# Designing a minibinder against a CarD family transcriptional regulator

An arginine gives this site its character: a long, positively charged side chain on a strand whose neighbours include isoleucine, tyrosine, threonine and proline. A binder must come to terms with that charge while also covering greasy and aromatic surface. The target is a CarD family transcriptional regulator from Lachnospiraceae, and the binder is a small protein of 79 residues.

Target sequence: MFQKGDYIVYGSSGVCEVEEIGPMDITGITKGKLYYTLSPFYSNGSRIYTPVDNDKIVMRSILSKEEAMELIEQIPEIEPLWVNDEKKREELYQQRIKTCSAVEWVKIIKTLFLRRKSRLDNGKQLASVDERYLKIAEDSLYGELAIVLGMKKEEVEPFIYDHINELALV

Starting binder sequence: MKEFNFDVGNYKIIVKVPDGYKPIIEKDYYIGENDKVYAVKIKVYDKNNKLVFDKLIVLNDDLKDGETRKKVIDIDLDE

In silico complex, binder last:
Amino acid sequence: MFQKGDYIVYGSSGVCEVEEIGPMDITGITKGKLYYTLSPFYSNGSRIYTPVDNDKIVMRSILSKEEAMELIEQIPEIEPLWVNDEKKREELYQQRIKTCSAVEWVKIIKTLFLRRKSRLDNGKQLASVDERYLKIAEDSLYGELAIVLGMKKEEVEPFIYDHINELALV
Amino acid sequence: MKEFNFDVGNYKIIVKVPDGYKPIIEKDYYIGENDKVYAVKIKVYDKNNKLVFDKLIVLNDDLKDGETRKKVIDIDLDE
Repeated sequence: MFQKGDYIVYGSSGVCEVEEIGPMDITGITKGKLYYTLSPFYSNGSRIYTPVDNDKIVMRSILSKEEAMELIEQIPEIEPLWVNDEKKREELYQQRIKTCSAVEWVKIIKTLFLRRKSRLDNGKQLASVDERYLKIAEDSLYGELAIVLGMKKEEVEPFIYDHINELALV
Repeated sequence: MKEFNFDVGNYKIIVKVPDGYKPIIEKDYYIGENDKVYAVKIKVYDKNNKLVFDKLIVLNDDLKDGETRKKVIDIDLDE
């Protein structure tokens, strides 16, 4: 059970702060049922209210600093997703994002970055659905790593490249 | 009674409160057994800045593309 002030990852909403835990006065809700009030880092002023026992949406603590650095060092070895059925790729992206697995988010980012590059090399743009899921995966991964590493979200991607390149030089 | 108008997504929310009272609307999402549901948190402060109303109102109407829905919320502050 999470505590007020905890940082968690919540489904496809990415990293959130637990602002409050308590009952909600909502029509049609069992009185006394406990809810988390979550503040997503990506949504200005918006909040999420979810039951503490919600079993439909994955909730987890953010990574430790050690886990985040281990993930970063493994990024070069993580393979892109293999999309077997192009017609169902959106469903695949959704399913993988909702696991709240940082490795799965890396896979999506790599897959869609390669797809965008291939399309640009052929004078085409990435499909809007692919752009949407690339953004969600990037916001989720870089947003979590930003909190864990104590930096701005925009600084995370350069930090990763610098760290990986530094390791290659040693 | 005084009316306050708020735009929230495709909803036009009208909050009716006694004169001198001040409503605030916060845009929120309720995620329960029905996945993501759009909601608004309505807080009303009296003339002395005391919180006298604090409820989450679920907005779960089936709206068509481009449709705007008007919702009127009367804050009944019983004596």

The arginine is Arg47 of the target, followed on its strand by Ile48, Tyr49, Thr50 and Pro51. Nearby, a target loop carries Met24, Asp25, Ile26 and Thr27. Nothing here was tested at the bench: the structures and the effects on binding are all a model's predictions.

The starting binder could not be placed reliably on the target, so its contacts are unknown. Each design below was built on the running best and compared with it.

## Glu26Leu and Glu33Met

Glu26 sat on the binder's third strand and Glu33 in the loop after it. Neither had a dependable contact to describe. Both mutations exchanged a negative charge for a greasy side chain.

The design ranked lower than the starting binder, which remained the running best. The new side chains could not be placed reliably either, so the contacts do not explain the result.

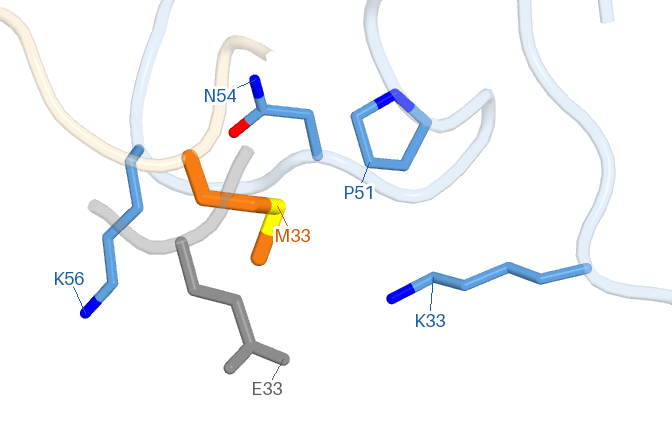
Close-up of Glu33Met, with the old side chain in gray, the new one in orange and target residues Lys33, Pro51, Asn54 and Lys56 in blue. In every panel, a dashed line is a polar contact in that particular model; the text goes by what most predictions agree on, which may be fewer bonds.

## Lys41Glu and Leu56Ser

Lys41, on the binder's fourth strand, became acidic, and Leu56, on the fifth, became small and polar. What either residue had touched was still unknown.

Predicted affinity decreased, and neither mutation was kept. No trustworthy contacts appeared. One possible reason is that serine offers much less greasy surface than leucine, but the charge reversal came with it and the two cannot be separated.

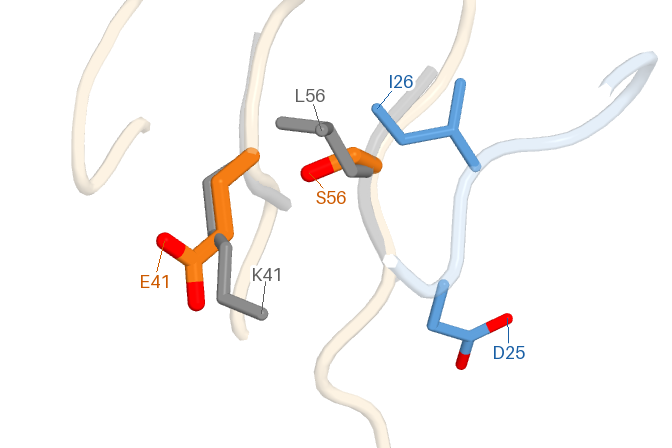
Close-up of Leu56Ser and Lys41Glu near target residues Asp25 and Ile26, with the old binder laid onto the new pose.

## Tyr30Val and Leu56Gln

Tyr30 lay at the end of the binder's third strand. Valine removed its aromatic ring, while glutamine put a polar group where Leu56 had been. The old contacts of both were unresolved.

Computed binding went down, so the running best was unchanged. The interface remained uncertain. Losing an aromatic and a greasy side chain together may have cost useful surface, though this is only an inference.

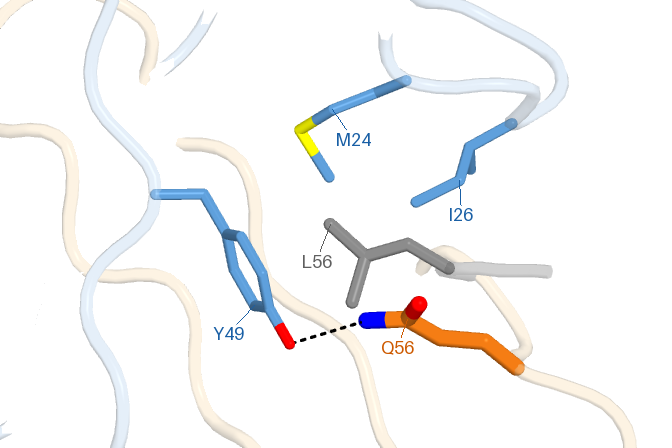
Close-up of Leu56Gln, with target residues Met24, Ile26 and Tyr49.

## Tyr29Glu and Lys41Met

Tyr29 neighboured Tyr30 on the third strand of the binder. Here it became a charged glutamate, while Lys41 lost its charge to methionine. Neither original side chain had a reliable partner on the target.

The modelled interaction got weaker, and both mutations were dropped. With the pose still unclear, the contacts could not show which change mattered. Glutamate does lack tyrosine's aromatic ring, which may have counted against it.

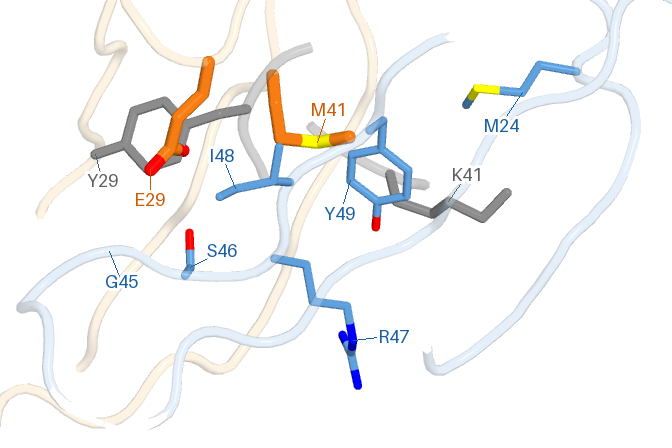
Close-up of Tyr29Glu and Lys41Met, with target residues Met24, Gly45, Ser46, Arg47, Ile48 and Tyr49.

## Glu33Met and Leu56His

Glu33Met returned, this time with histidine in place of Leu56. As before, the contacts of the original pair could not be read.

This combination was expected to reduce affinity, and the starting binder stayed in place. Histidine is more polar than leucine, a possible drawback at position 56. No reliable new contact was there to confirm it.

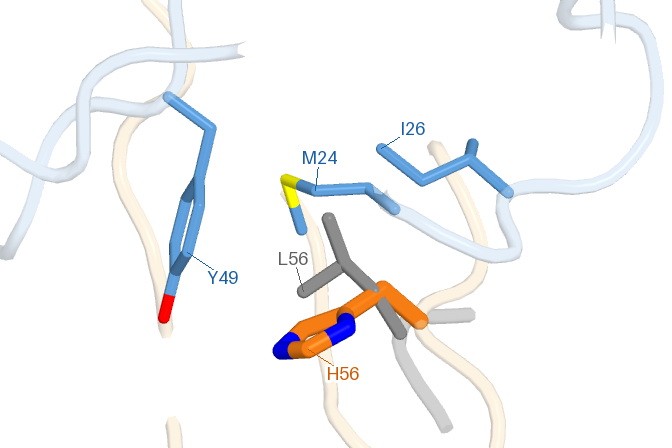
Close-up of Leu56His, with target residues Met24, Ile26 and Tyr49.

## Tyr30Leu and Ile31Tyr

These neighbouring mutations moved the aromatic ring along by one residue: Tyr30 became leucine, and Ile31, at the start of the loop, became tyrosine. The starting contacts were unknown at both positions.

The design ranked lower and was not carried forward. Its placement was no clearer than before. Perhaps the ring was better suited to position 30 than to 31, but the paired change does not prove it.

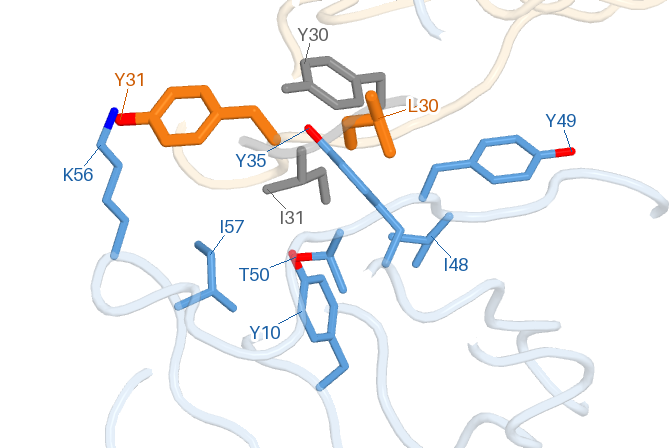
Close-up of Ile31Tyr and Tyr30Leu, with target residues Tyr10, Tyr35, Ile48, Tyr49, Thr50, Lys56 and Ile57.

## Lys27Ala and Leu56Tyr

Lys27, on the binder's third strand, was cut back to alanine. Leu56 became tyrosine, which is larger and aromatic but carries a polar hydroxyl. Neither old residue had an established contact.

Predicted affinity decreased again, leaving the running best as it was. The model gave no dependable interface to explain why. Tyrosine's extra size might have been awkward at position 56, but the loss of lysine is an equally open explanation.

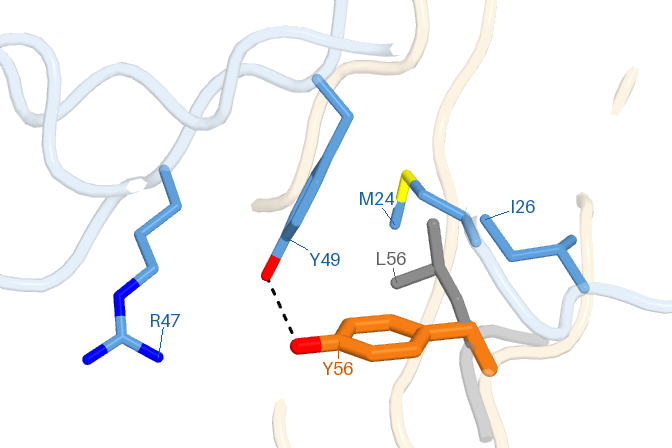
Close-up of Leu56Tyr, with target residues Met24, Ile26, Arg47 and Tyr49.

## Lys27Glu and Lys41Asn

Two positive charges on the binder were altered: Lys27 became negative, and Lys41 became neutral but polar. Their roles at the interface had not yet been resolved.

Computed binding went down, and both lysines were retained. The new residues also lacked a reliable placement. Lost positive charge is a plausible common factor, although no contact showed what that charge had been doing.

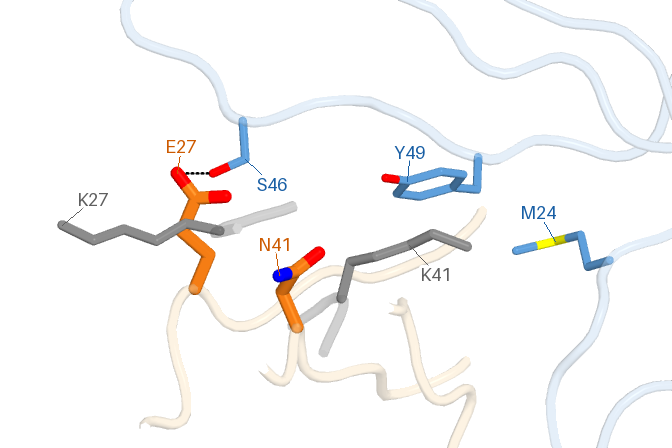
Close-up of Lys27Glu and Lys41Asn, with target residues Met24, Ser46 and Tyr49.

## Asp28Asn and Tyr30Asp

Asp28, in the middle of the binder's third strand, lost its charge but kept a similar size. Tyr30 exchanged its ring for a short acid. The original contacts were still uncertain.

The modelled interaction became weaker, so neither mutation was kept. With no clear pose, the cause stayed hidden. Aspartate cannot offer the aromatic surface of tyrosine, which is one possible reason.

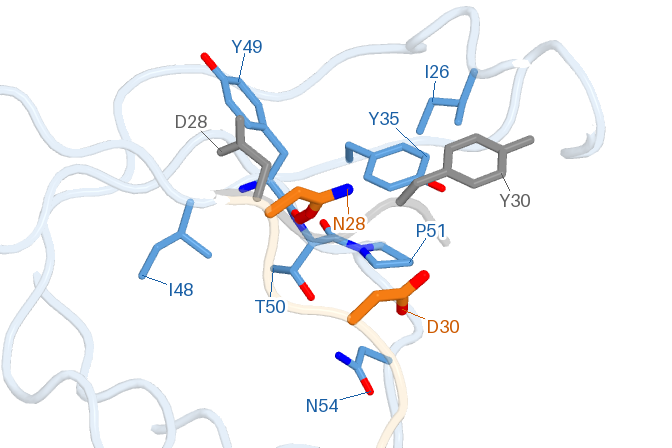
Close-up of Tyr30Asp and Asp28Asn near target residues Ile26, Tyr35, Ile48, Tyr49, Thr50, Pro51 and Asn54, with the old binder laid onto the new pose.

## Glu26Arg and Asp35Arg

Both mutations turned a negative side chain positive, Glu26 on the third strand and Asp35 in the following loop. What the two acids had touched was unknown.

Predicted affinity increased by a large margin. This design became the running best, carrying both arginines forward, and its interface could now be read with confidence. Arg26 formed a hydrogen bond to target Tyr49 but also lay close to Arg47, a pairing of like charges. Arg35 made no lasting contact with the target. The bond to Tyr49 may have helped, but the contacts do not fully explain so large a gain, nor do they divide the credit.

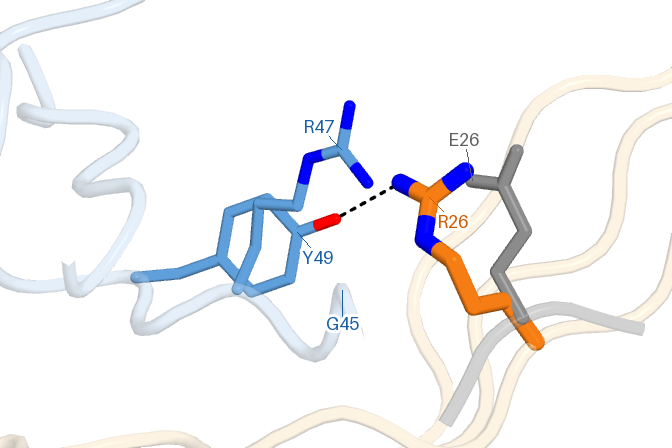
Close-up of Glu26Arg, with target residues Gly45, Arg47 and Tyr49.

## Asp28Asn and Lys41Glu

Now the old contacts were visible. The side chain of Asp28 hydrogen-bonded to the backbone of target Arg47 and to Tyr49, and lay against both residues. Lys41 rested on Tyr49. The mutations neutralised the first and reversed the charge of the second.

The design ranked far lower, and the running best held. The model no longer gave a reliable placement. Asp28's negative charge probably suits the neighbourhood of Arg47, and asparagine lacks it, but Lys41Glu may share the blame.

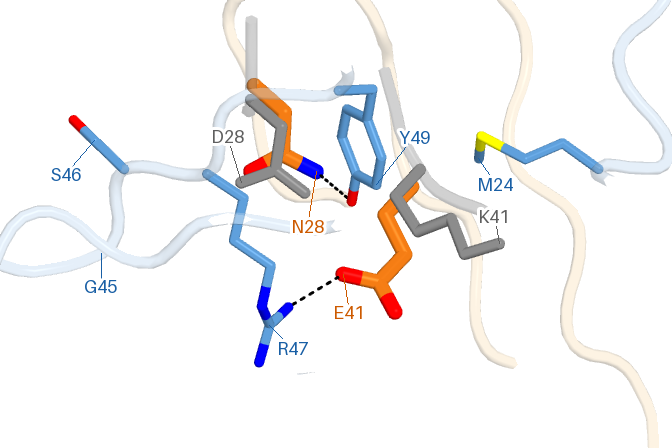
Close-up of Asp28Asn and Lys41Glu, with target residues Met24, Gly45, Ser46, Arg47 and Tyr49.

## Asp28Tyr and Ile57Met

Asp28, with its contacts to Arg47 and Tyr49, was replaced by a bulky, uncharged tyrosine. Ile57, on the binder's fifth strand, had only a marginal contact with target Thr27 and became methionine.

Computed binding fell sharply, and neither change was adopted. The confident interface was lost again. Removing the acid near Arg47 is a likely contributor, since Ile57 had so little contact to lose, but the pair was not tested separately.

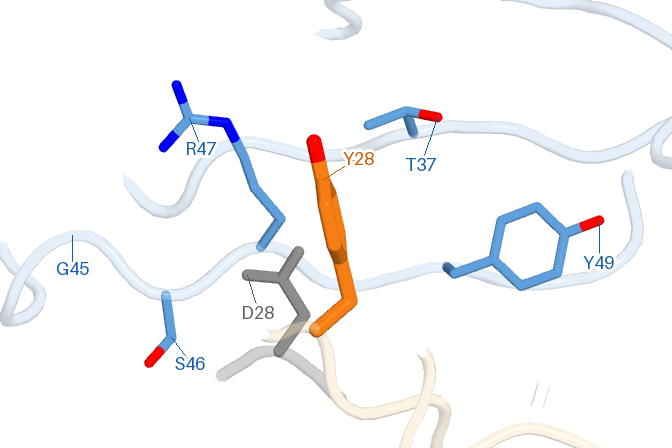
Close-up of Asp28Tyr, with target residues Thr37, Gly45, Ser46, Arg47 and Tyr49.

## Ile31Asp and Asn34Gly

Ile31 lay against target Tyr10, Ile48 and Ile57, while its backbone hydrogen-bonded with Tyr49 and Thr50. Asn34, further along the loop, only grazed Lys56 and Ile57. The mutations made the first acidic and removed the second's side chain.

The pair was expected to enhance affinity, a plain gain, and both mutations joined the running best. Asp31 formed a hydrogen bond to Tyr10 and still lay against it. Its backbone kept the bonds to Tyr49 and Thr50 and added one to Asn54. Gly34 made only marginal contacts.

Elsewhere, Lys36 now touched Ile48, Ile57 rested on Thr27, and the backbone of Val58 bonded to Thr27. In exchange, Tyr30 lost its contact with Tyr35, and Glu33 lost a backbone bond to Asn54. A plausible reason for the gain is that aspartate can hydrogen-bond to Tyr10 through its side chain, which isoleucine cannot. Gly34's share is unknown.

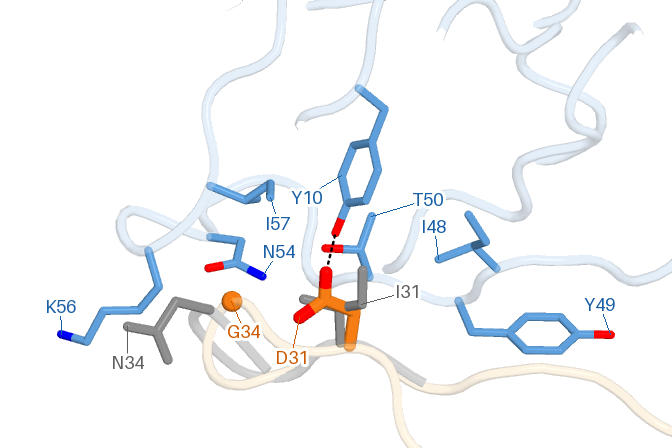
Close-up of Ile31Asp and Asn34Gly, with target residues Tyr10, Ile48, Tyr49, Thr50, Asn54, Lys56 and Ile57.

## Asn5Thr and Tyr29Phe

Asn5, on the binder's first strand, had no lasting contact with the target. Tyr29 lay against Ser46 and Ile48, and its backbone paired with Arg47 and Tyr49. Phenylalanine would keep the ring but remove the hydroxyl.

The design ranked lower, so Asn5 and Tyr29 stayed. Phe29 preserved all of Tyr29's listed contacts, and Thr5 gained none. Lys36 picked up a hydrogen bond to Ser13, but Ile57 and Val58 lost their contacts with Thr27. Those losses may have contributed; the contacts at the mutated positions do not explain the result.

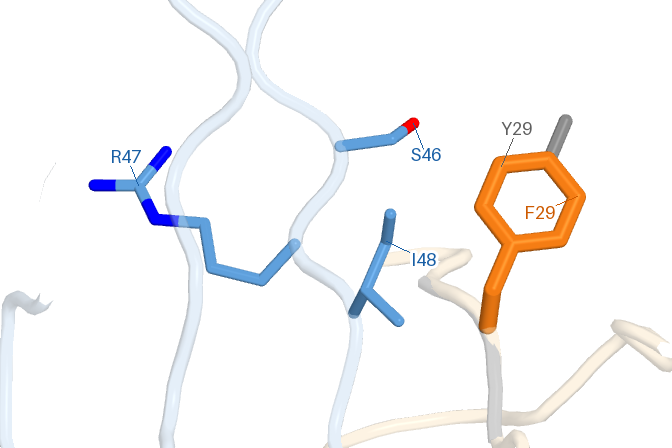
Close-up of Tyr29Phe, with target residues Ser46, Arg47 and Ile48.

## Lys27Leu and Asp54Gly

Lys27 met the target through its backbone, which hydrogen-bonded to Ser46. Asp54, on the fifth strand, came only marginally near Asp25. One mutation made a charged side chain greasy, and the other removed a side chain.

The modelled interaction became much weaker, and the running best was retained. No reliable interface remained. The earlier contacts do not explain so large a drop, because Lys27's bond came from its backbone rather than from the side chain that changed.

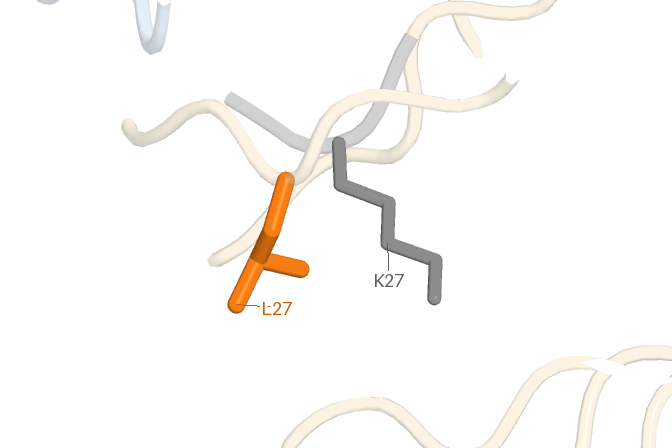
Close-up of Lys27Leu, with no target residue close enough to be drawn.

## Asp28Tyr and Glu33Asp

Asp28Tyr was tried again, now on the improved binder and with a different partner. Asp28 still bonded to the backbone of Arg47 and to Tyr49. Glu33 made only slight contact with Asn54 and Lys56, and its mutation kept the charge on a shorter side chain.

Predicted affinity decreased greatly, and neither mutation was accepted. The binder again lost its dependable placement. This fits the idea that an acid is needed beside Arg47, though Glu33Asp prevents a clean test.

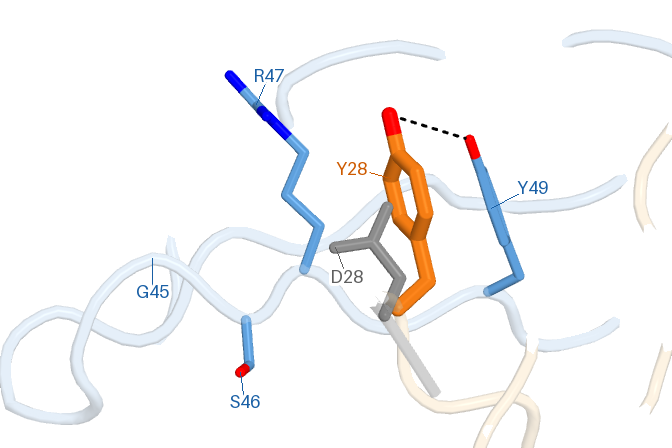
Close-up of Asp28Tyr, with target residues Gly45, Ser46, Arg47 and Tyr49.

## The best design

The overall best was the binder carrying Glu26Arg, Asp35Arg, Ile31Asp and Asn34Gly. It ranked far higher than the starting design, with a confidently predicted interface.

Final binder sequence: MKEFNFDVGNYKIIVKVPDGYKPIIRKDYYDGEGRKVYAVKIKVYDKNNKLVFDKLIVLNDDLKDGETRKKVIDIDLDE

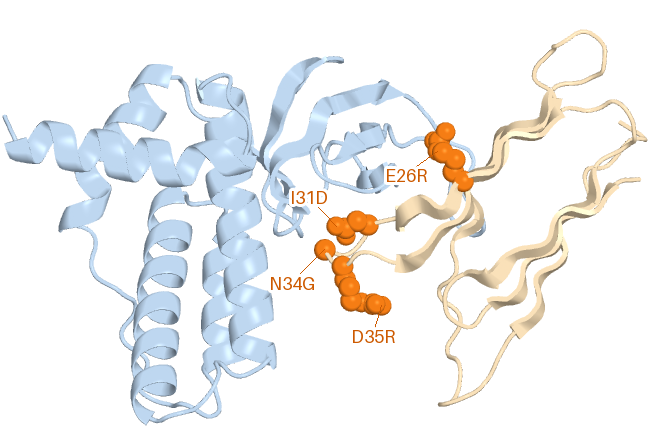
The whole final complex, with the target in pale blue, the binder in pale orange and the side chains that differ from the start as orange spheres.

## What this target wants from a binder

The predictions favor a third strand, residues 26 to 30, that runs along target residues Ser46 to Tyr49. Position 28 should be a short acid: Asp28 reached both Arg47 and Tyr49, and every design with asparagine or tyrosine there ranked lower. Position 26 was filled by arginine, which bonded to Tyr49, but its benefit was never separated from Asp35Arg.

Aromatic side chains are favored at 29 and 30. Tyr29 covered Ser46 and Ile48, and Tyr30 covered Ile26 and Tyr49. In the next loop, aspartate at 31 suited Tyr10, with the credit shared with Gly34.

On the fifth strand, a greasy leucine at 56 is favored. It covered Met24, Ile26 and Tyr49, while its backbone paired with Asp25 and Thr27. Serine, glutamine, histidine and tyrosine all accompanied a lower ranking. Lysine is favored at 41, where it rested on Tyr49, and at 27, although the contacts do not show why that side chain matters.

The predictions advise against removing the acid at 28, putting polar groups at 56, or giving up the lysines at 27 and 41. Each warning rests on paired mutations, so each is a strong suspicion rather than an isolated effect.